A methionine on a helix near the N-terminus lies in the middle of the site considered here, flanked by leucines, alanines and an arginine. The target is a DUF2623 family protein from Enterobacterales, and the binder is a nanobody (VHH). All structures and binding outcomes are computed predictions, not measurements.

Target sequence: MNNHFGRGLMAGLAAQNAGPASELSRFCCDYKRGFVLGYAHHLAESLGDENQAAFEAGLLCRAYSLNGEVMSEFFSGGANRLAEKFFCAGYNREQ

Starting nanobody: DVQLVESGGGLVQPGGSLRLSCAASGFTVSTYVMGWFRQAPGKEREFIGTIPRRSGKAWYAVSEKGRFTISRDNSKNTLYLQMNSLRPEDTAVYYCARPQRLGGPSFQLYWGQGTLVTVSS

Co-folded model of the target and the binder:
């Protein structure tokens, strides 16, 4: 379980694009959580915008059917106090 | 031709420190995302942390609470794990790893053979 999170995180940090939910379906939830976090970190650096990256992570967690409450904790408690709000906005978008 | 060789493990007392090395060949460590994992006897392999390419900022599993530091020396093509305030629960075989490819989701990693760390009085 924990090594799957790390494998996902390393893949997300290295990814150019997020894959669709169907591509991720063969991976467990720990892998998907790591992937979203690694991809969000990659986006934050490439865009220079932590809030936009957190929003995109929310969209992906919804698309990958990950628990939003569990995932939102990764965006709280840091120096950027708005990141969790942007994550939740992405997760709850359009429904 | 990709090879990862860990070293620097050994016996250390609780509260002590160790620096593990991961010598890489067949690729340049700065061009790949690199990670550290460990496996205690009878347990599943667990993730310690990762360092993105070109960034100096590593990411760590929450359970490490700032005791471990990942760094690399590009001139020696080597990844490091500095471990401080060691506890008996840190006893494990430590592995470095690299993704086999970049650009998308993948389960495949290259692994080193591991180096044993024993924390005991």
């Amino acid at each position: 379980m924990n090594n799957h999170f790390g494998r996902g995180l390393m893949a997300g940090l290295a990814a150019q694009n997020a894959g669709p939910a169907s591509e991720l379906s063969r991976f467990c939830c720990d892998y998907k959580r790591g992937f979203v976090l690694g991809y969000a970190h990659h986006l934050a650096e490439s865009l220079g915008d932590e809030n936009q990256a957190a929003f995109e992570a929310g969209l992906l967690c919804r698309a990958y059917s990950l628990n939003g409450e569990v995932m939102s904790e990764f965006f709280s408690g840091g120096a950027n106090r708005l990141a969790e709000k942007f994550f939740c906005a992405g997760y709850n978008r359009e429904q | 031709d990709v090879q990862l060789v860990e070293s620097g493990g050994g016996l250390v007392q609780p509260g002590g420190s160790l620096r593990l090395s991961c010598a890489a060949s067949g690729f340049t460590v700065s061009t790949y995302v690199m990670g550290w994992f460990r496996q205690a006897p009878g347990k599943e392999r667990e993730f310690i942390g990762t360092i993105p390419r070109r960034s100096g900022k590593a990411w760590y599993a929450v359970s490490e609470k700032g005791r471990f530091t990942i760094s690399r020396d590009n001139s020696k093509n080597t990844l490091y794990l500095q471990m401080n305030s060691l506890r008996p629960e840190d006893t494990a075989v430590y592995y470095c790893a690299r993704p086999q490819r970049l650009g998308g989701p993948s389960f495949q990693l290259y692994w080193g053979q591991g180096t044993l760390v024993t924390v005991s009085s």

Numbering is sequential along each chain and follows no antibody scheme. At the start, binder V33, F37, T50 and P99 surround that methionine, M10, while binder F47 and W59 lie against target L9. Binder P105, in CDR3, reaches target E23, L24, F27 and F35. Each design is compared with the reference, meaning the best design so far.

The first design carries F107→I in CDR3 and is predicted to bind more tightly. The phenylalanine lies against target H4, R7, F27 and Y31, with a backbone hydrogen bond to R7, whereas isoleucine rests on target A11. The lost contacts do not explain the gain, though the loop may settle more easily around a smaller residue. This design becomes the reference.

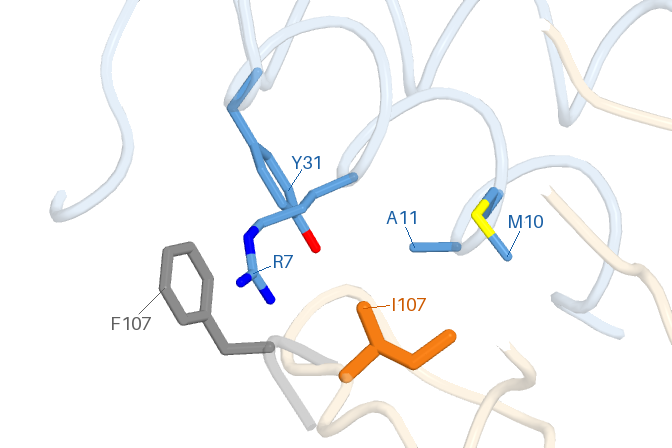
F107→I near target R7, M10, A11 and Y31, with the old binder overlaid on the new pose, the old side chain gray, the new one orange and target residues blue. Dashes in these pictures mark polar contacts in a single prediction; a bond that most other predictions lack is treated as absent in the text.

With G35→A in CDR1, predicted binding is essentially unchanged. Glycine only grazes target M10, and the added methyl group sits against it. Binder I107 and L109 also meet M10, but binder V33 loses target A14. The closer packing around the methionine brings no net benefit, and G35 stays.

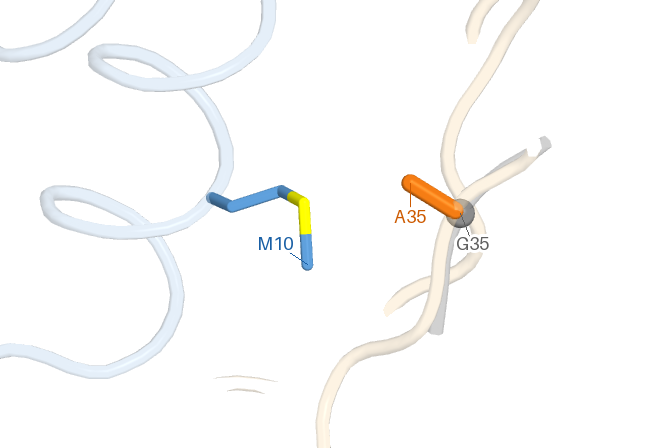
G35→A beside target M10.

The CDR3 swap G104→W gives a design predicted to bind far more weakly. Glycine skims target A11, A15 and F35, while the tryptophan variant cannot be placed reliably on the target. A bulky ring probably lacks room here, or the loop may need a backbone shape that glycine adopts most easily.

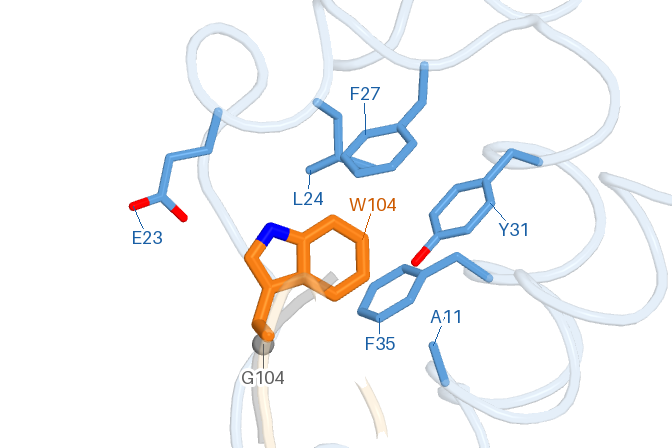
G104→W with target A11, E23, L24, F27, Y31 and F35.

A design with L109→V, also in CDR3, is predicted to bind about as tightly as the reference. Leucine leans on target R7, which the shorter valine hardly reaches. In the binder framework, F37 gains contact with target G6 and R45 with target N3, perhaps making up the difference. The reference keeps L109.

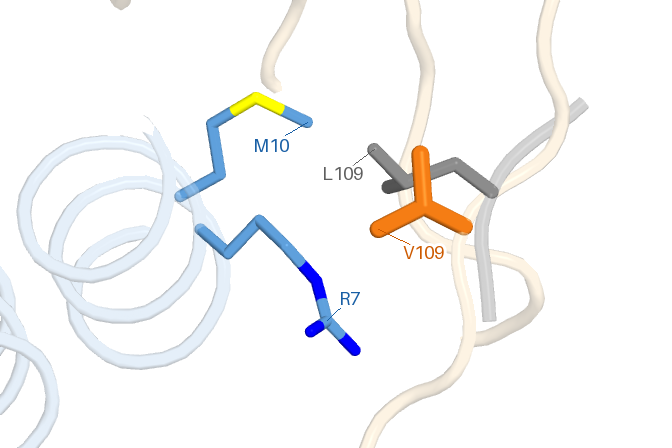
L109→V next to target R7 and M10.

Combining V33→K in CDR1 with L109→F weakens predicted binding sharply. In the reference, V33 nestles among target M10, L13 and A14, and L109 meets target R7; the variant has no dependable bound model. Burying a charged lysine in that nonpolar patch is a plausible cause, but the effects of the two swaps cannot be separated. Neither is kept.

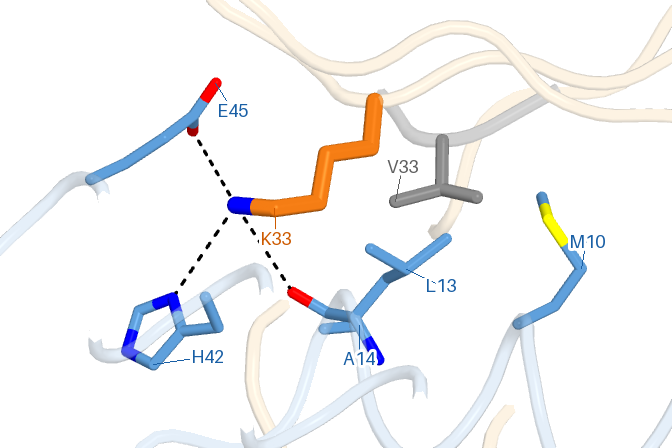
V33→K with target M10, L13, A14, H42 and E45.

After P52→R in CDR2, the nanobody is predicted to bind more tightly. Arginine preserves the proline's contact with target L13 and extends to target H41, lying against it and forming a hydrogen bond. Elsewhere, binder S55 hydrogen-bonds to target E45, binder R45 meets target N3, and the backbones of binder F47 and target M1 form a hydrogen bond. A long nonpolar stem with a polar tip appears to suit this boundary between hydrophobic and polar surface. The design becomes the reference, carrying R52 and I107.

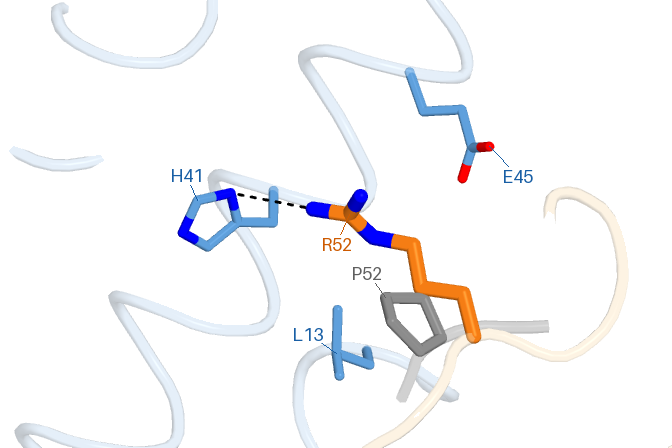
P52→R beside target L13, H41 and E45.

The design bearing L109→A is predicted to bind much more weakly. In the current reference, leucine only brushes target R7 and M10, yet alanine leaves no credible bound arrangement. Such light contacts do not account for the loss. Since valine is tolerated in the earlier reference, some nonpolar bulk here may support the CDR3 loop itself.

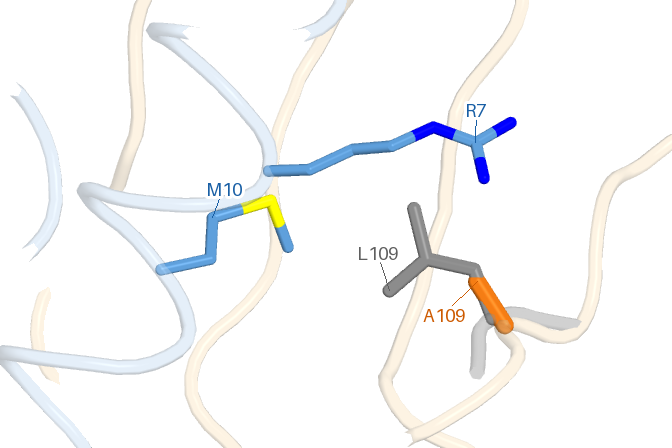
L109→A near target R7 and M10, with the variant overlaid on the earlier design's pose.

S106→Y in CDR3 makes little difference to predicted binding. Serine hydrogen-bonds to target R26, whereas tyrosine lies against target F27, and binder L109 settles onto target R7. A polar contact seems to be traded for packing of similar worth, and S106 remains.

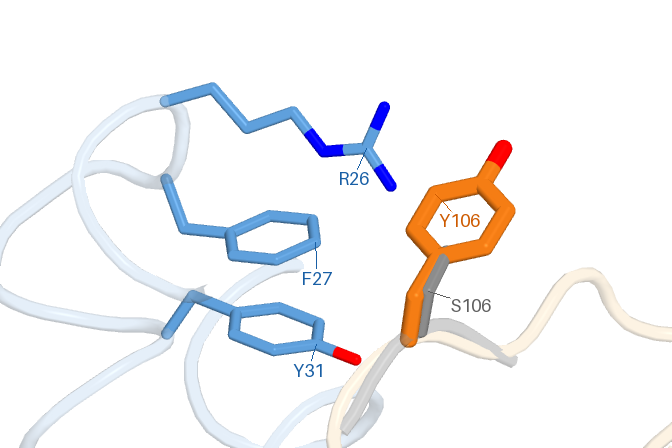
S106→Y with target R26, F27 and Y31.

With R52→Y, the design is predicted to bind about as well as the reference. Tyrosine retains target L13 and H41, adds E45, and hydrogen-bonds to H42 in place of H41. Binder F37, K57 and W59 gain contacts with target R7, H41 and L13, respectively, while binder R45 loses target N3 and binder F47 loses target M1. Another long side chain with a polar end can apparently span this surface, but R52 stays.

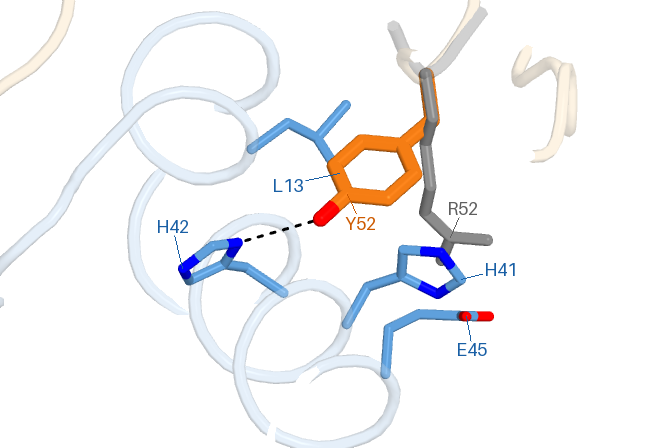
R52→Y among target L13, H41, H42 and E45.

Pairing R52→Q with L102→Y in CDR3 yields a design predicted to bind more weakly. Glutamine keeps target L13 but exchanges the H41 contacts for a hydrogen bond to E45. Tyrosine rests on target A14, which leucine scarcely reaches. Binder L109 closes onto target R7 and M10, while binder F47 and W59 lose their packing against target M1. Either swap could be responsible, and both are dropped.

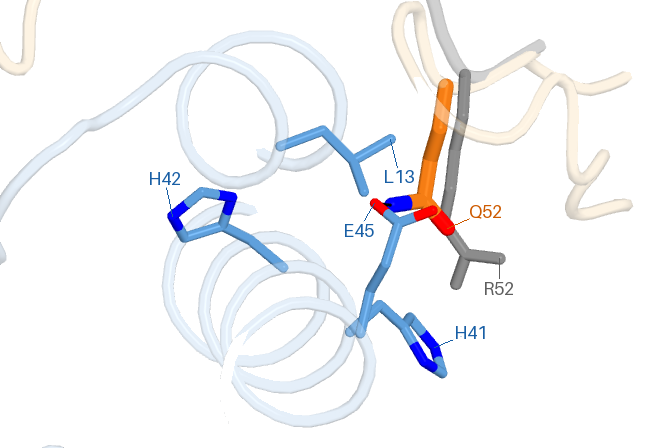
R52→Q with target L13, H41, H42 and E45.

V33→W lowers predicted affinity severely. Valine fits against target M10, L13 and A14, but with tryptophan no convincing complex emerges. Tryptophan is largely hydrophobic, so size is the likelier problem. That reading also fits the earlier design containing K33, and suggests little spare room against this helix.

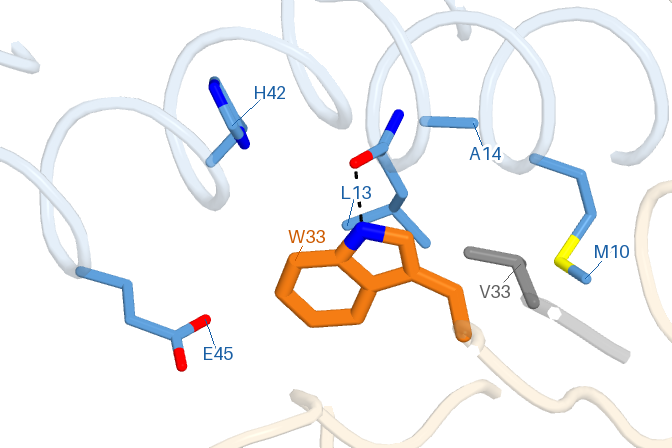
V33→W near target M10, L13, A14, H42 and E45.

The design with both L102→D and I107→G is predicted to bind far more tightly. Aspartate, like the leucine before it, makes only glancing contact with target A14. Glycine gives up the isoleucine's contact with target A11 and forms a backbone hydrogen bond to target R7, against which binder F37 now also rests. Removing the side chain may let the loop approach the helix, and aspartate may suit a mostly exposed position better than leucine. Neither swap is tested alone, so the gain belongs to the pair, and both join R52 in the new reference.

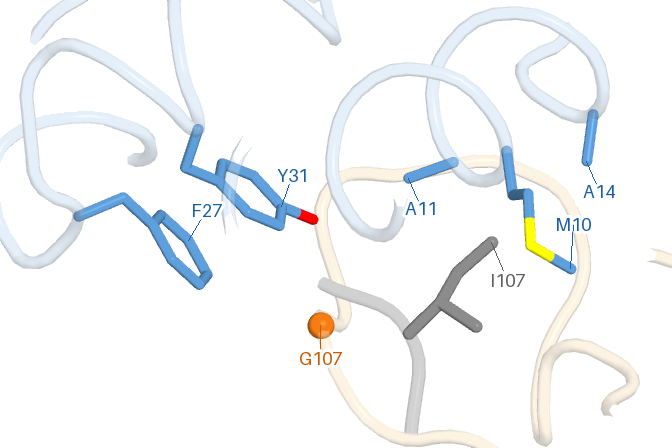
I107→G with target M10, A11, A14, F27 and Y31.

On this background, R52→H is predicted to make binding much weaker. Arginine now lies against target L13 and E45, and histidine touches the same residues, so the contacts leave the drop unexplained. Histidine is shorter than either arginine or tyrosine and is mostly uncharged, which may make it a poorer partner for the acidic E45.

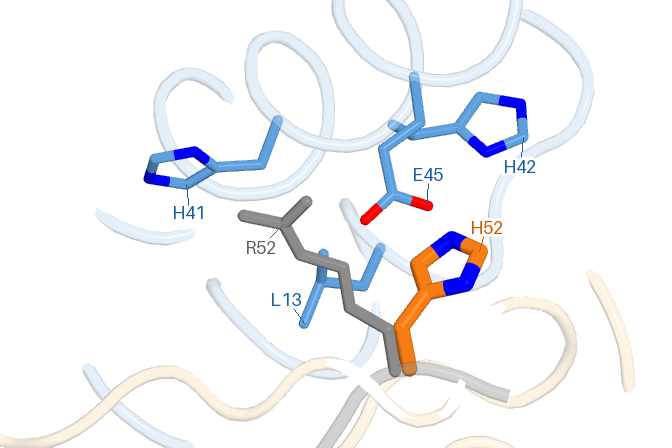
R52→H beside target L13, H41, H42 and E45.

A design carrying G103→F in CDR3 is predicted to bind more weakly. Glycine passes lightly over target A14, A15 and Q16, where the helix gives way to a loop, and phenylalanine settles on Q16. An aromatic ring on this polar residue may not repay the loss of backbone freedom. G103 is retained.

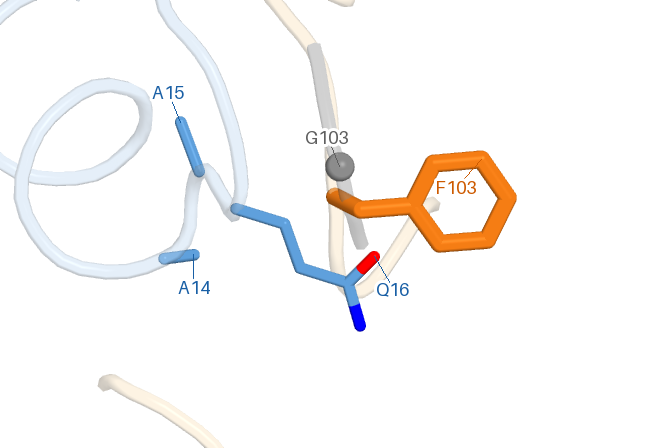
G103→F next to target A14, A15 and Q16.

Weaker binding is also predicted for R53→Y in CDR2. Arginine donates a hydrogen bond to the backbone of target A14, while tyrosine finds no lasting contact with the target. Binder R45 also comes near target R7, bringing positive charges together. Both changes could contribute, and R53 stays.

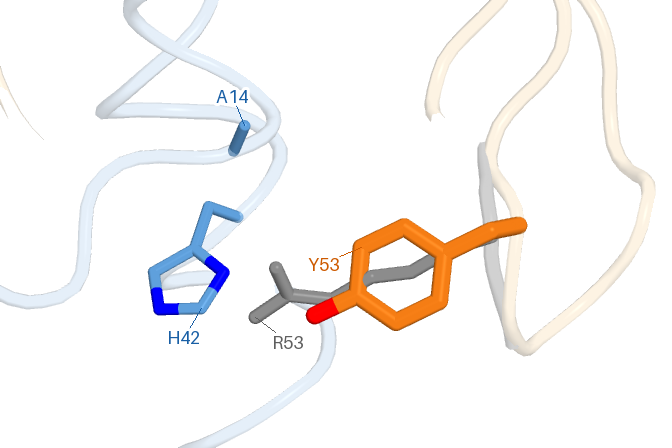
R53→Y with target A14 and H42.

With R52→T, the nanobody is predicted to bind more weakly. Threonine still meets target L13 but no longer reaches E45, and binder W59 loses target M1 and F5. As with the starting proline, a short residue seems to cover the hydrophobic part of this surface while missing its polar edge. The reference is unchanged.

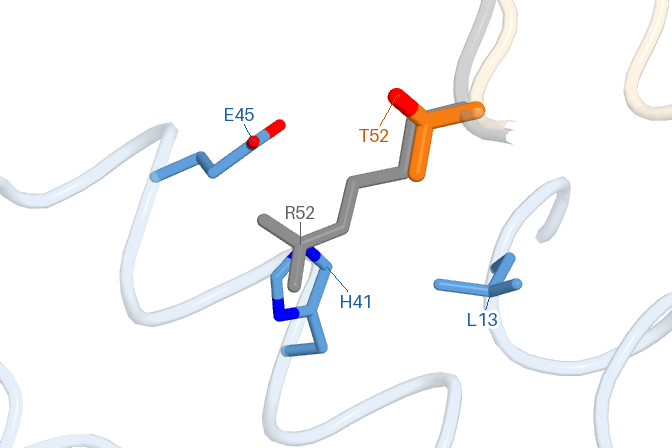
R52→T near target L13, H41 and E45.

The best design overall differs from the start by P52→R, L102→D and F107→G. It is predicted to bind far more tightly than the starting nanobody, although confidence in its modelled interface is only moderate.

Final nanobody: DVQLVESGGGLVQPGGSLRLSCAASGFTVSTYVMGWFRQAPGKEREFIGTIRRRSGKAWYAVSEKGRFTISRDNSKNTLYLQMNSLRPEDTAVYYCARPQRDGGPSGQLYWGQGTLVTVSS

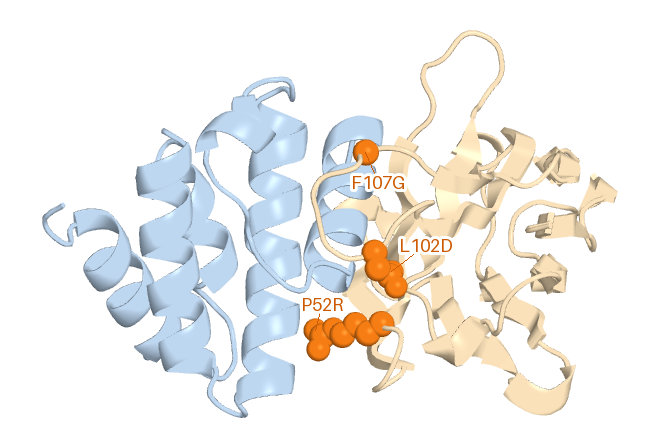
The whole final complex, with the target pale blue, the binder pale orange and the side chains that differ from the start as orange spheres.

The predictions favor a binder that covers target L9, M10, L13 and A14 with compact residues, supplied here by V33, T50 and P99. Binder aromatics F37, F47 and W59 extend that cover toward the target's N-terminus, and binder P105 sits on target E23, L24 and F35. Of these binder positions only 33 is varied, so the roles of the others rest on modelled contacts alone. In CDR2, the predictions favor a long side chain with a polar end at 52, arginine or comparably tyrosine, reaching from target L13 toward H41 and E45, and an arginine at 53 that bonds to the target's A14 backbone. In CDR3, they favor glycine at 107, bonded through its backbone to target R7, together with aspartate at 102, and leucine or valine at 109. They disfavor large side chains at binder position 33, aromatic rings in place of binder G103 or G104, proline, histidine or threonine at 52, tyrosine at 53, and trimming 109 to alanine.